# A nanobody against a CBS domain-containing protein

## The starting interface

The starting design was a 121-residue nanobody set against a CBS domain-containing protein from Gammaproteobacteria. Every structure and binding outcome here came from prediction, and none was measured.

Target sequence: MRSTAVKDHISKIHLVFNPDMDVTNAINKLVELKINAAPVVNDQGDVVGLLTERDCLSAALKSGYFAESVGKVSDFMSKDVRLIEADESILHVAEQAEHERLKQYLVLDENRLIGYLGHHEILKALIVLRGAV

Starting nanobody: EVQLVESGGGLVQPGGSLRLSCAASGRTDKIKISGWFRQAPGKGRELVASIFNPVGLTYYPDSVEGRFTISRDNAKRMVYLQMNSLRAEDTAVYYCAASRDGYDFYELDYWGQGTQVTVSS

Structure prediction before any mutation:
């Protein structure tokens, strides 16, 4: 039986931002590394948001048009970040995401951030579980 | 102002294990990223493991995932790399690196001198 635990279906995180970081620098890094979202973590270690590609598009248009600093990561990030535990069921999470129209989750294991789960990861997991032998 | 010293390298047979250690000294109180890189002869330096200290987030490229584990001991100011199931292609000089203010796992500010790991029959 294939695992339904969220931890077995996450994407790796290898980029984080600080809320006070210049948003243009954050956008450049997301594009350079081909990453569509990254968590925002303050100096105390708290996850305070998520900077997504949609957030970046808004900031990039402001930056390109006016050629001035447009603000900080905290000015553009998504603040309503849903956190879930590594051992939760991916099937339960998929149902929750559909019902609440949630797009993205950060995954914790014993208060440690271990990964990212978006629609792509959820859909991939559902396909894998349907095909399990 | 941060000094890093690696140890634990050596010669090992394929399938074997080694544990690398990195001792940090100086102004270590705000290190946010610690990492291990390697450089094989004639190749560029590549990231093999990193840890983002505020939340304990680890990252490994696919080439070492499941075989290498980074860990740290803040009380001892140590960062470790456990390397299992070693292969000939893991032969390289391994470097410990750290950053106090960086958010980029690939470009770190402080580097050790390196320790040689050789995987050979």

Residues are numbered sequentially along each chain, without an antibody numbering scheme.

The binder's CDR2 covered a largely hydrophobic patch, with Phe52 against the target's Val16 and Val41, and Val55 and Leu57 against its Leu113. CDR3 lay along the target loop from His14 to Asn18 and reached the helical residues Lys29 and Leu33. Framework residues Asp62 and Glu65 formed salt bridges with the target's Lys12, as CDR1's Lys32 did with its Asp43.

Each trial was compared with the template, meaning the best design up to that point. The starting design was the first template.

## CDR2 and the His14 loop

Trial 1 made L57F, which presumably left the binder inferior to the template in binding the target. Leu57 had nestled against the target's Ile13, Leu113 and Ile114. The variant could not be placed reliably, so it is only an inference that a rigid aromatic ring suited this aliphatic patch less well.

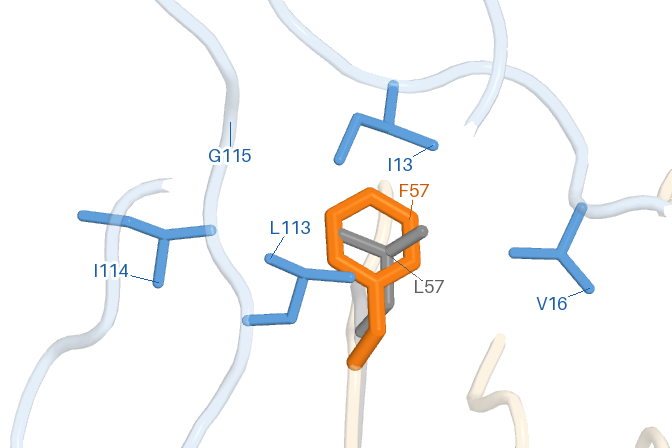
L57F beside the target's Ile13, Leu113 and Ile114, with the old side chain gray, the new one orange and target residues blue. The close-ups each come from a single predicted structure, whose polar contacts are dashed; the text counts only contacts that most of the models share.

Trial 2 tested Y59V, and predicted affinity diminished. Tyr59 had rested on the target's Lys12 and His14. The variant's pose was uncertain, but a short valine would plausibly fail to span the surface that the ring had covered.

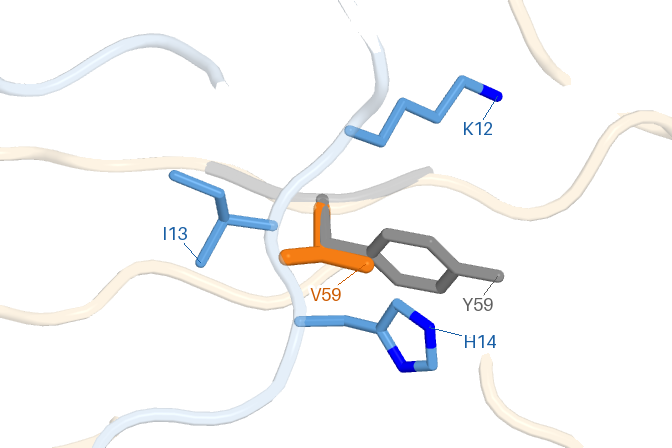
Y59V, laid onto the earlier pose, near the target's Lys12, Ile13 and His14.

Trial 3 introduced F105L, which the model suggested would weaken binding. Phe105 had packed against the target's His14. Leucine is also hydrophobic but may have fitted that spot differently; without a dependable pose, the cause stayed open.

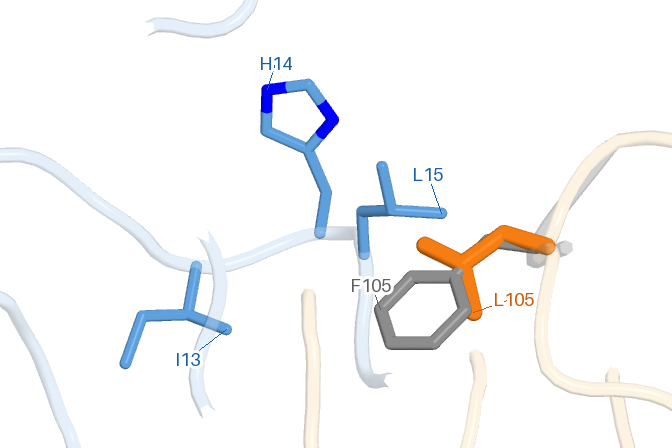
F105L near the target's Ile13, His14 and Leu15.

Given L57V, the variant in trial 4 was expected to roughly equal the template, which stayed in place. Valine keeps leucine's aliphatic character with less reach. No trustworthy pose showed whether it still met the target's Ile13, Leu113 and Ile114, so the tie said little about fit.

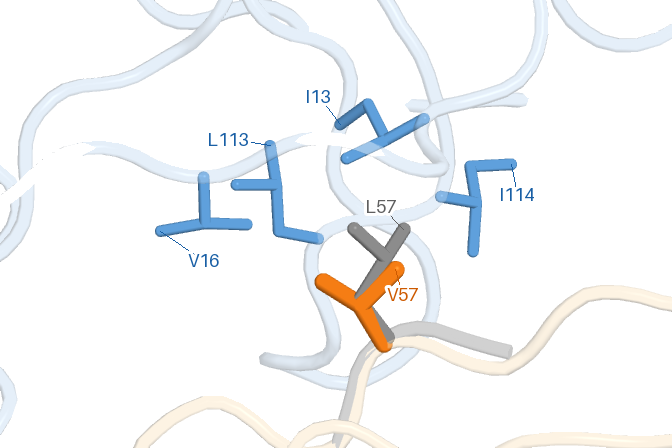
L57V beside the target's Ile13, Leu113 and Ile114.

In trial 5, L57N presumably made a poorer binder than the template. Asparagine is near leucine in size, but its amide needs hydrogen-bond partners that the target's isoleucine and leucine side chains cannot supply. That mismatch was a likely cause, although the pose was again unresolved.

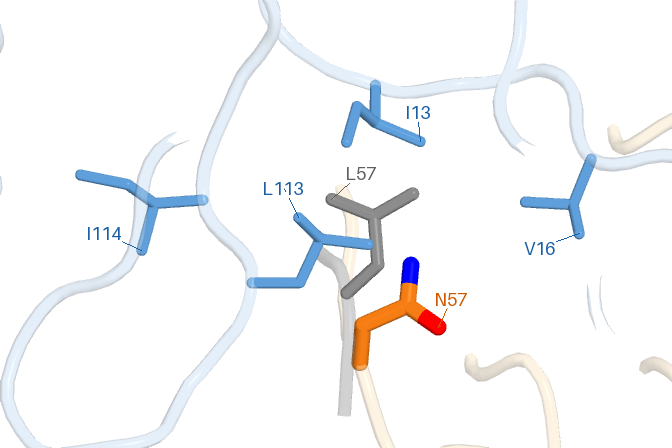
L57N beside the target's Ile13, Leu113 and Ile114.

## CDR3, from Val16 to Lys29

Trial 6 made E107D, and computed affinity improved. Glu107 had made no stable contact, whereas the shorter Asp107 just grazed the target's Lys29. Meanwhile, hydrogen bonds from the binder's Tyr103 to Asn18 and Tyr106 to His14 disappeared. An acid near lysine is chemically reasonable, but these contacts hardly accounted for the gain. E107D entered the template.

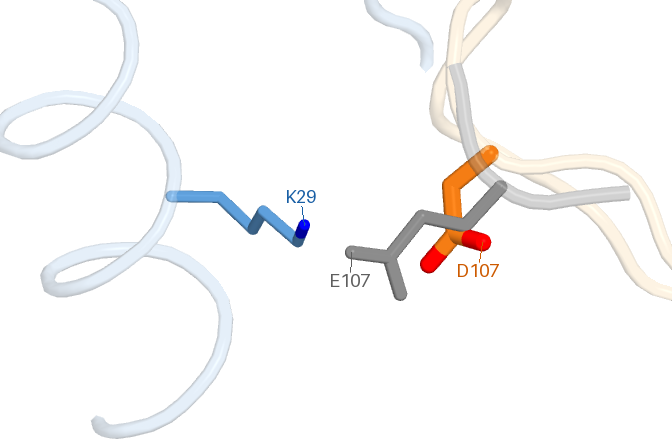
E107D near the target's Lys29.

Trial 7 combined Y103S/D104Y, and the prediction was much weaker binding. In the template, Tyr103 had packed on the target's Val16, Phe17 and Met21 and shared a main-chain hydrogen bond with Val16, while Asp104 formed a salt bridge with Lys29. The pair removed a ring and a charge together. No credible pose emerged, and neither mutation could be blamed individually.

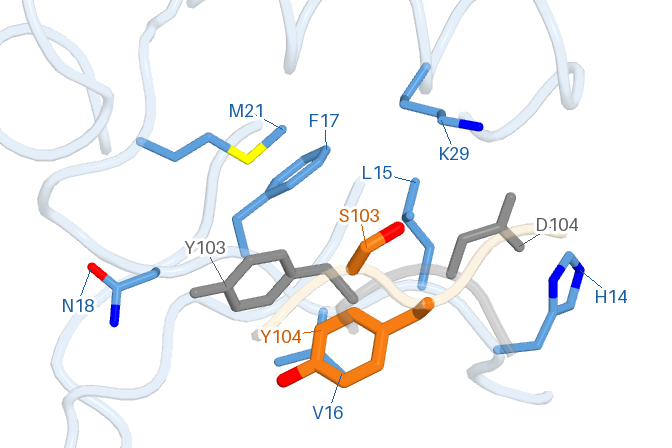
Y103S/D104Y, laid onto the earlier pose, near the target's His14 to Asn18, Met21 and Lys29.

With Y103A alone, the variant in trial 8 was expected to surpass the template. Ala103 gave up packing on the target's Val16 but kept the main-chain hydrogen bond to it and still touched Phe17 and Met21. The binder's Asp107 also gained a salt bridge with Lys29. The ring was evidently dispensable, and its removal may have let CDR3 settle more favorably. Y103A was carried forward.

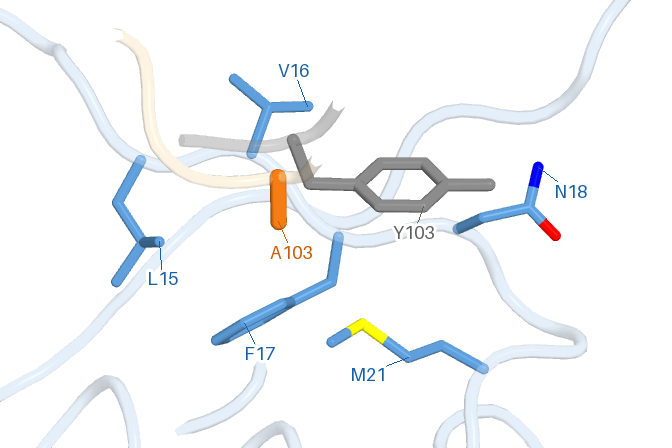
Y103A beside the target's Val16, Phe17 and Met21.

Trial 9 paired P54K/F105V, presumably making the binder superior to the template. Pro54 had skimmed the target from Val41 to Gly45, and Lys54 only brushed Asp43 and Gly45. Val105 retained Phe105's main-chain hydrogen bond and packing with His14 but no longer reached Val16.

Nearby, the binder's Phe52 left Val41 and gained His14 and Leu15, Val55 traded Gly45 for Val41, and Ala103 lost Met21. Valine favors an extended backbone, which might suit this pairing with the target better than leucine had. Neither mutation was tested alone, however, so the credit belonged to the pair, and both joined the template.

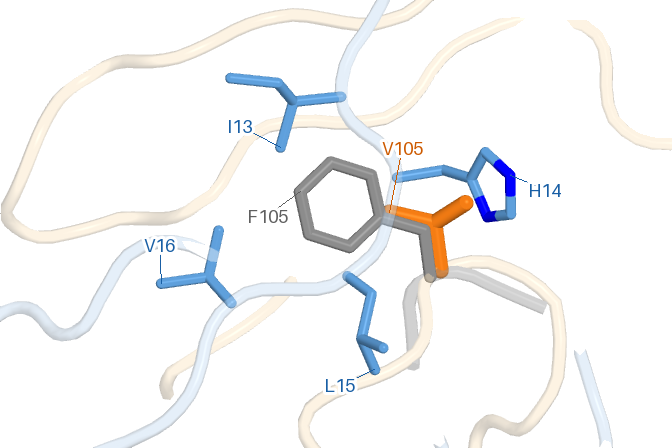
F105V beside the target's Ile13, His14, Leu15 and Val16.

## Around Arg112, Leu113 and Leu33

In trial 10, T58R lowered the predicted affinity. Thr58 had no lasting contact with the target, while Arg58 brought a positive charge close to the target's Arg112. Repulsion was the natural inference: even a position that makes no contact can introduce an unfavorable one.

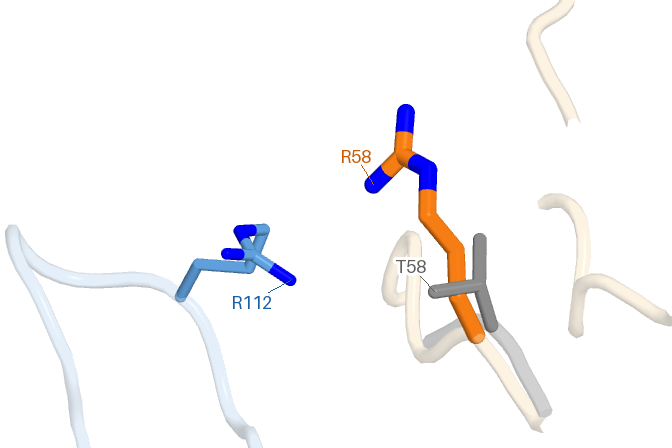
T58R near the target's Arg112.

Trial 11 made T58R/D104Y, which was modelled to weaken binding greatly. Arg58 again approached the target's Arg112. Asp104 had packed on Lys29 and Leu33 and formed a salt bridge with Lys29; Tyr104 lay against His14 and Leu33 instead, and the binder's Tyr106 lost its packing on His14. The drop exceeded that of T58R alone, suggesting that in this setting the ring did not repay the lost contacts.

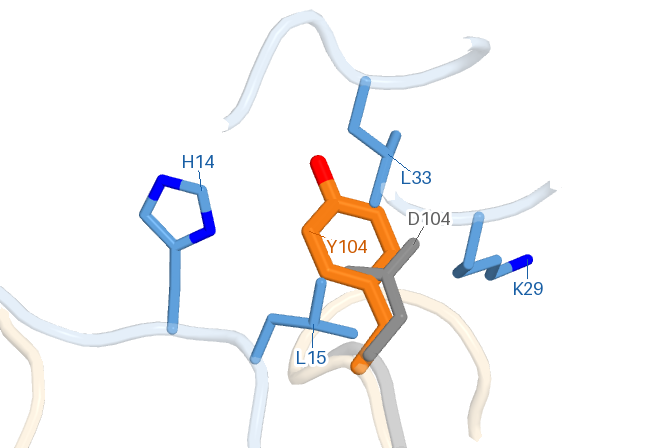
D104Y among the target's His14, Leu15, Lys29 and Leu33.

Given L57I, the variant in trial 12 was expected to fall short of the template. Ile57 kept the target's Ile13 and Leu113 but lost Ile114. The binder's Val55 also slipped off Leu113, although Ala103 regained Met21. Because valine, which likewise branches near the backbone, had been tolerated earlier, branching alone was no explanation. The precise shape of the side chain seemed to matter.

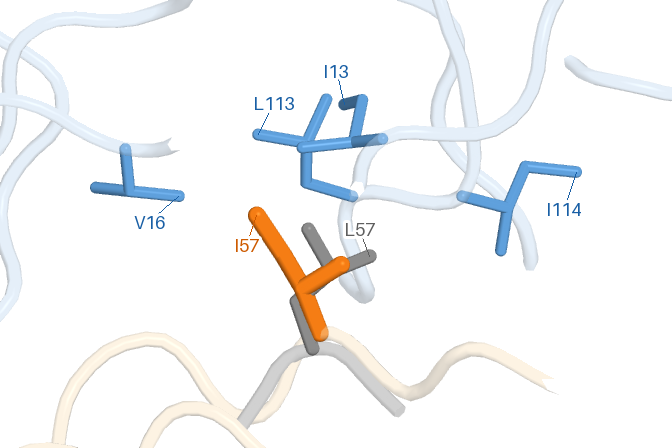
L57I beside the target's Ile13, Leu113 and Ile114.

Trial 13 tested Y59Q/D104Q, and computed affinity fell sharply. The mutations removed the ring lying on the target's Lys12 and His14 and the charge paired with its Lys29. Glutamine offers neither an aromatic face nor a negative charge, but with no reliable pose the loss could not be divided between the two sites.

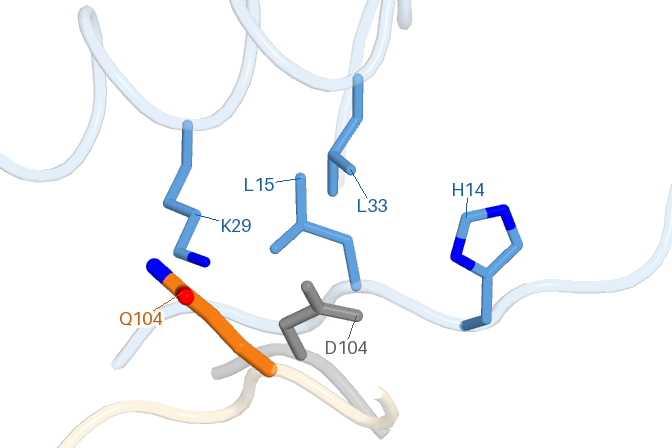
D104Q, laid onto the earlier pose, near the target's His14, Leu15, Lys29 and Leu33.

Trial 14 introduced V55R, and the model pointed to far weaker binding. Val55 had sat against the target's Val41 and Leu113. The variant found no convincing pose; most likely a long, charged side chain could not be accommodated on this hydrophobic surface, with the target's Arg112 also nearby.

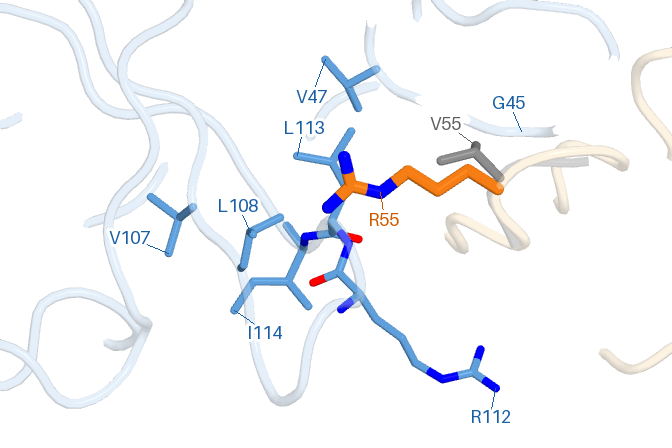
V55R, laid onto the earlier pose, near the target's Val47, Arg112, Leu113 and Ile114.

With F52T/L57R/D104G, the variant in trial 15 was expected to fall far below the template. Phe52 had covered the target's His14, Leu15 and Val16, Leu57 its aliphatic patch, and Asp104 its Lys29 and Leu33. Shrinking the ring, adding charge at a greasy site and deleting the acid could each have hurt. The pose was undetermined, and their effects could not be separated.

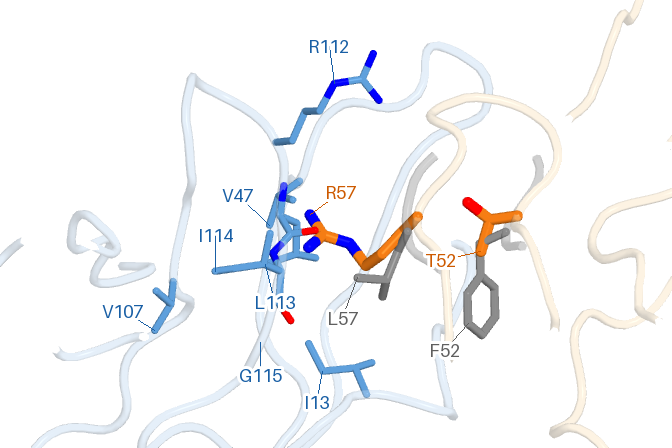
F52T/L57R, laid onto the earlier pose, near the target's Ile13, Arg112, Leu113 and Ile114.

Trial 16 made S34L/N53V/D104Y, presumably yielding a stronger binder than the template. Positions 34 and 53 had no steady target contact before or after. Tyr104 gave up Asp104's salt bridge with Lys29 and packed on the target's His14, Leu15 and Leu33, while the binder's Tyr106 again lost His14.

D104Y had appeared in two much poorer variants, so it could not simply be credited here. Unlike in trial 11, its ring reached Leu15 and Arg58 was absent. Leu34 and Val53 may have helped indirectly by shaping the binder's loops, but no trial isolated them. All three mutations were kept.

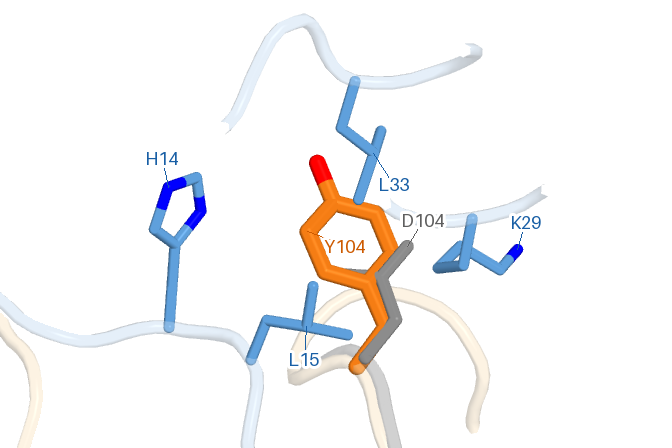
D104Y among the target's His14, Leu15, Lys29 and Leu33.

## The whole interface

The best design overall came from trial 16 and carried S34L/N53V/P54K/Y103A/D104Y/F105V/E107D. It was predicted to bind far better than the start, with moderate confidence in the modelled interface.

Final nanobody: EVQLVESGGGLVQPGGSLRLSCAASGRTDKIKILGWFRQAPGKGRELVASIFVKVGLTYYPDSVEGRFTISRDNAKRMVYLQMNSLRAEDTAVYYCAASRDGAYVYDLDYWGQGTQVTVSS

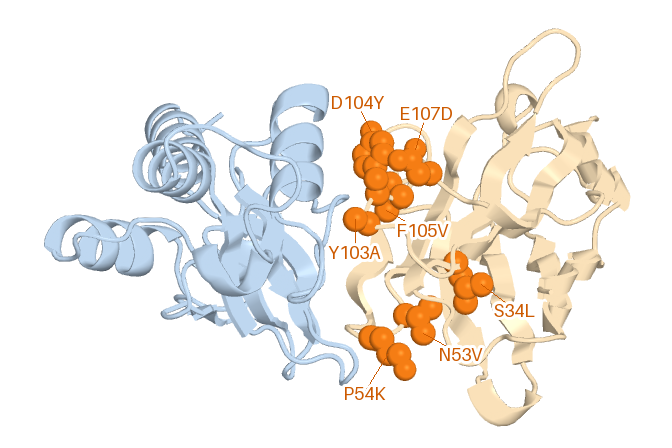
The final complex, with the target pale blue, the binder pale orange and side chains that differ from the start as orange spheres.

In CDR2, the predictions favored hydrophobic coverage: Phe52 on the target's His14 to Val16, a compact Val55 on Val41 and Leu113, and Leu57 on Ile13, Leu113 and Ile114, where only valine was a comparable substitute. They also favored Tyr59 over Lys12 and His14. The binder's Asp62 and Glu65 paired with Lys12 in the final model, though neither was varied.

In CDR3, they favored a small Ala103 and, alongside Lys54, Val105, with main-chain hydrogen bonds to the target's Val16 and His14 respectively. The short acid Asp107 suited Lys29. An aromatic Tyr104 on His14, Leu15 and Leu33 was favored only in company with Leu34 and Val53.

The predictions argued against arginine at binder positions 55 and 58, near the target's hydrophobic patch and Arg112. They also disfavored phenylalanine, isoleucine or asparagine at 57, leucine at 105, and giving up the ring at 59.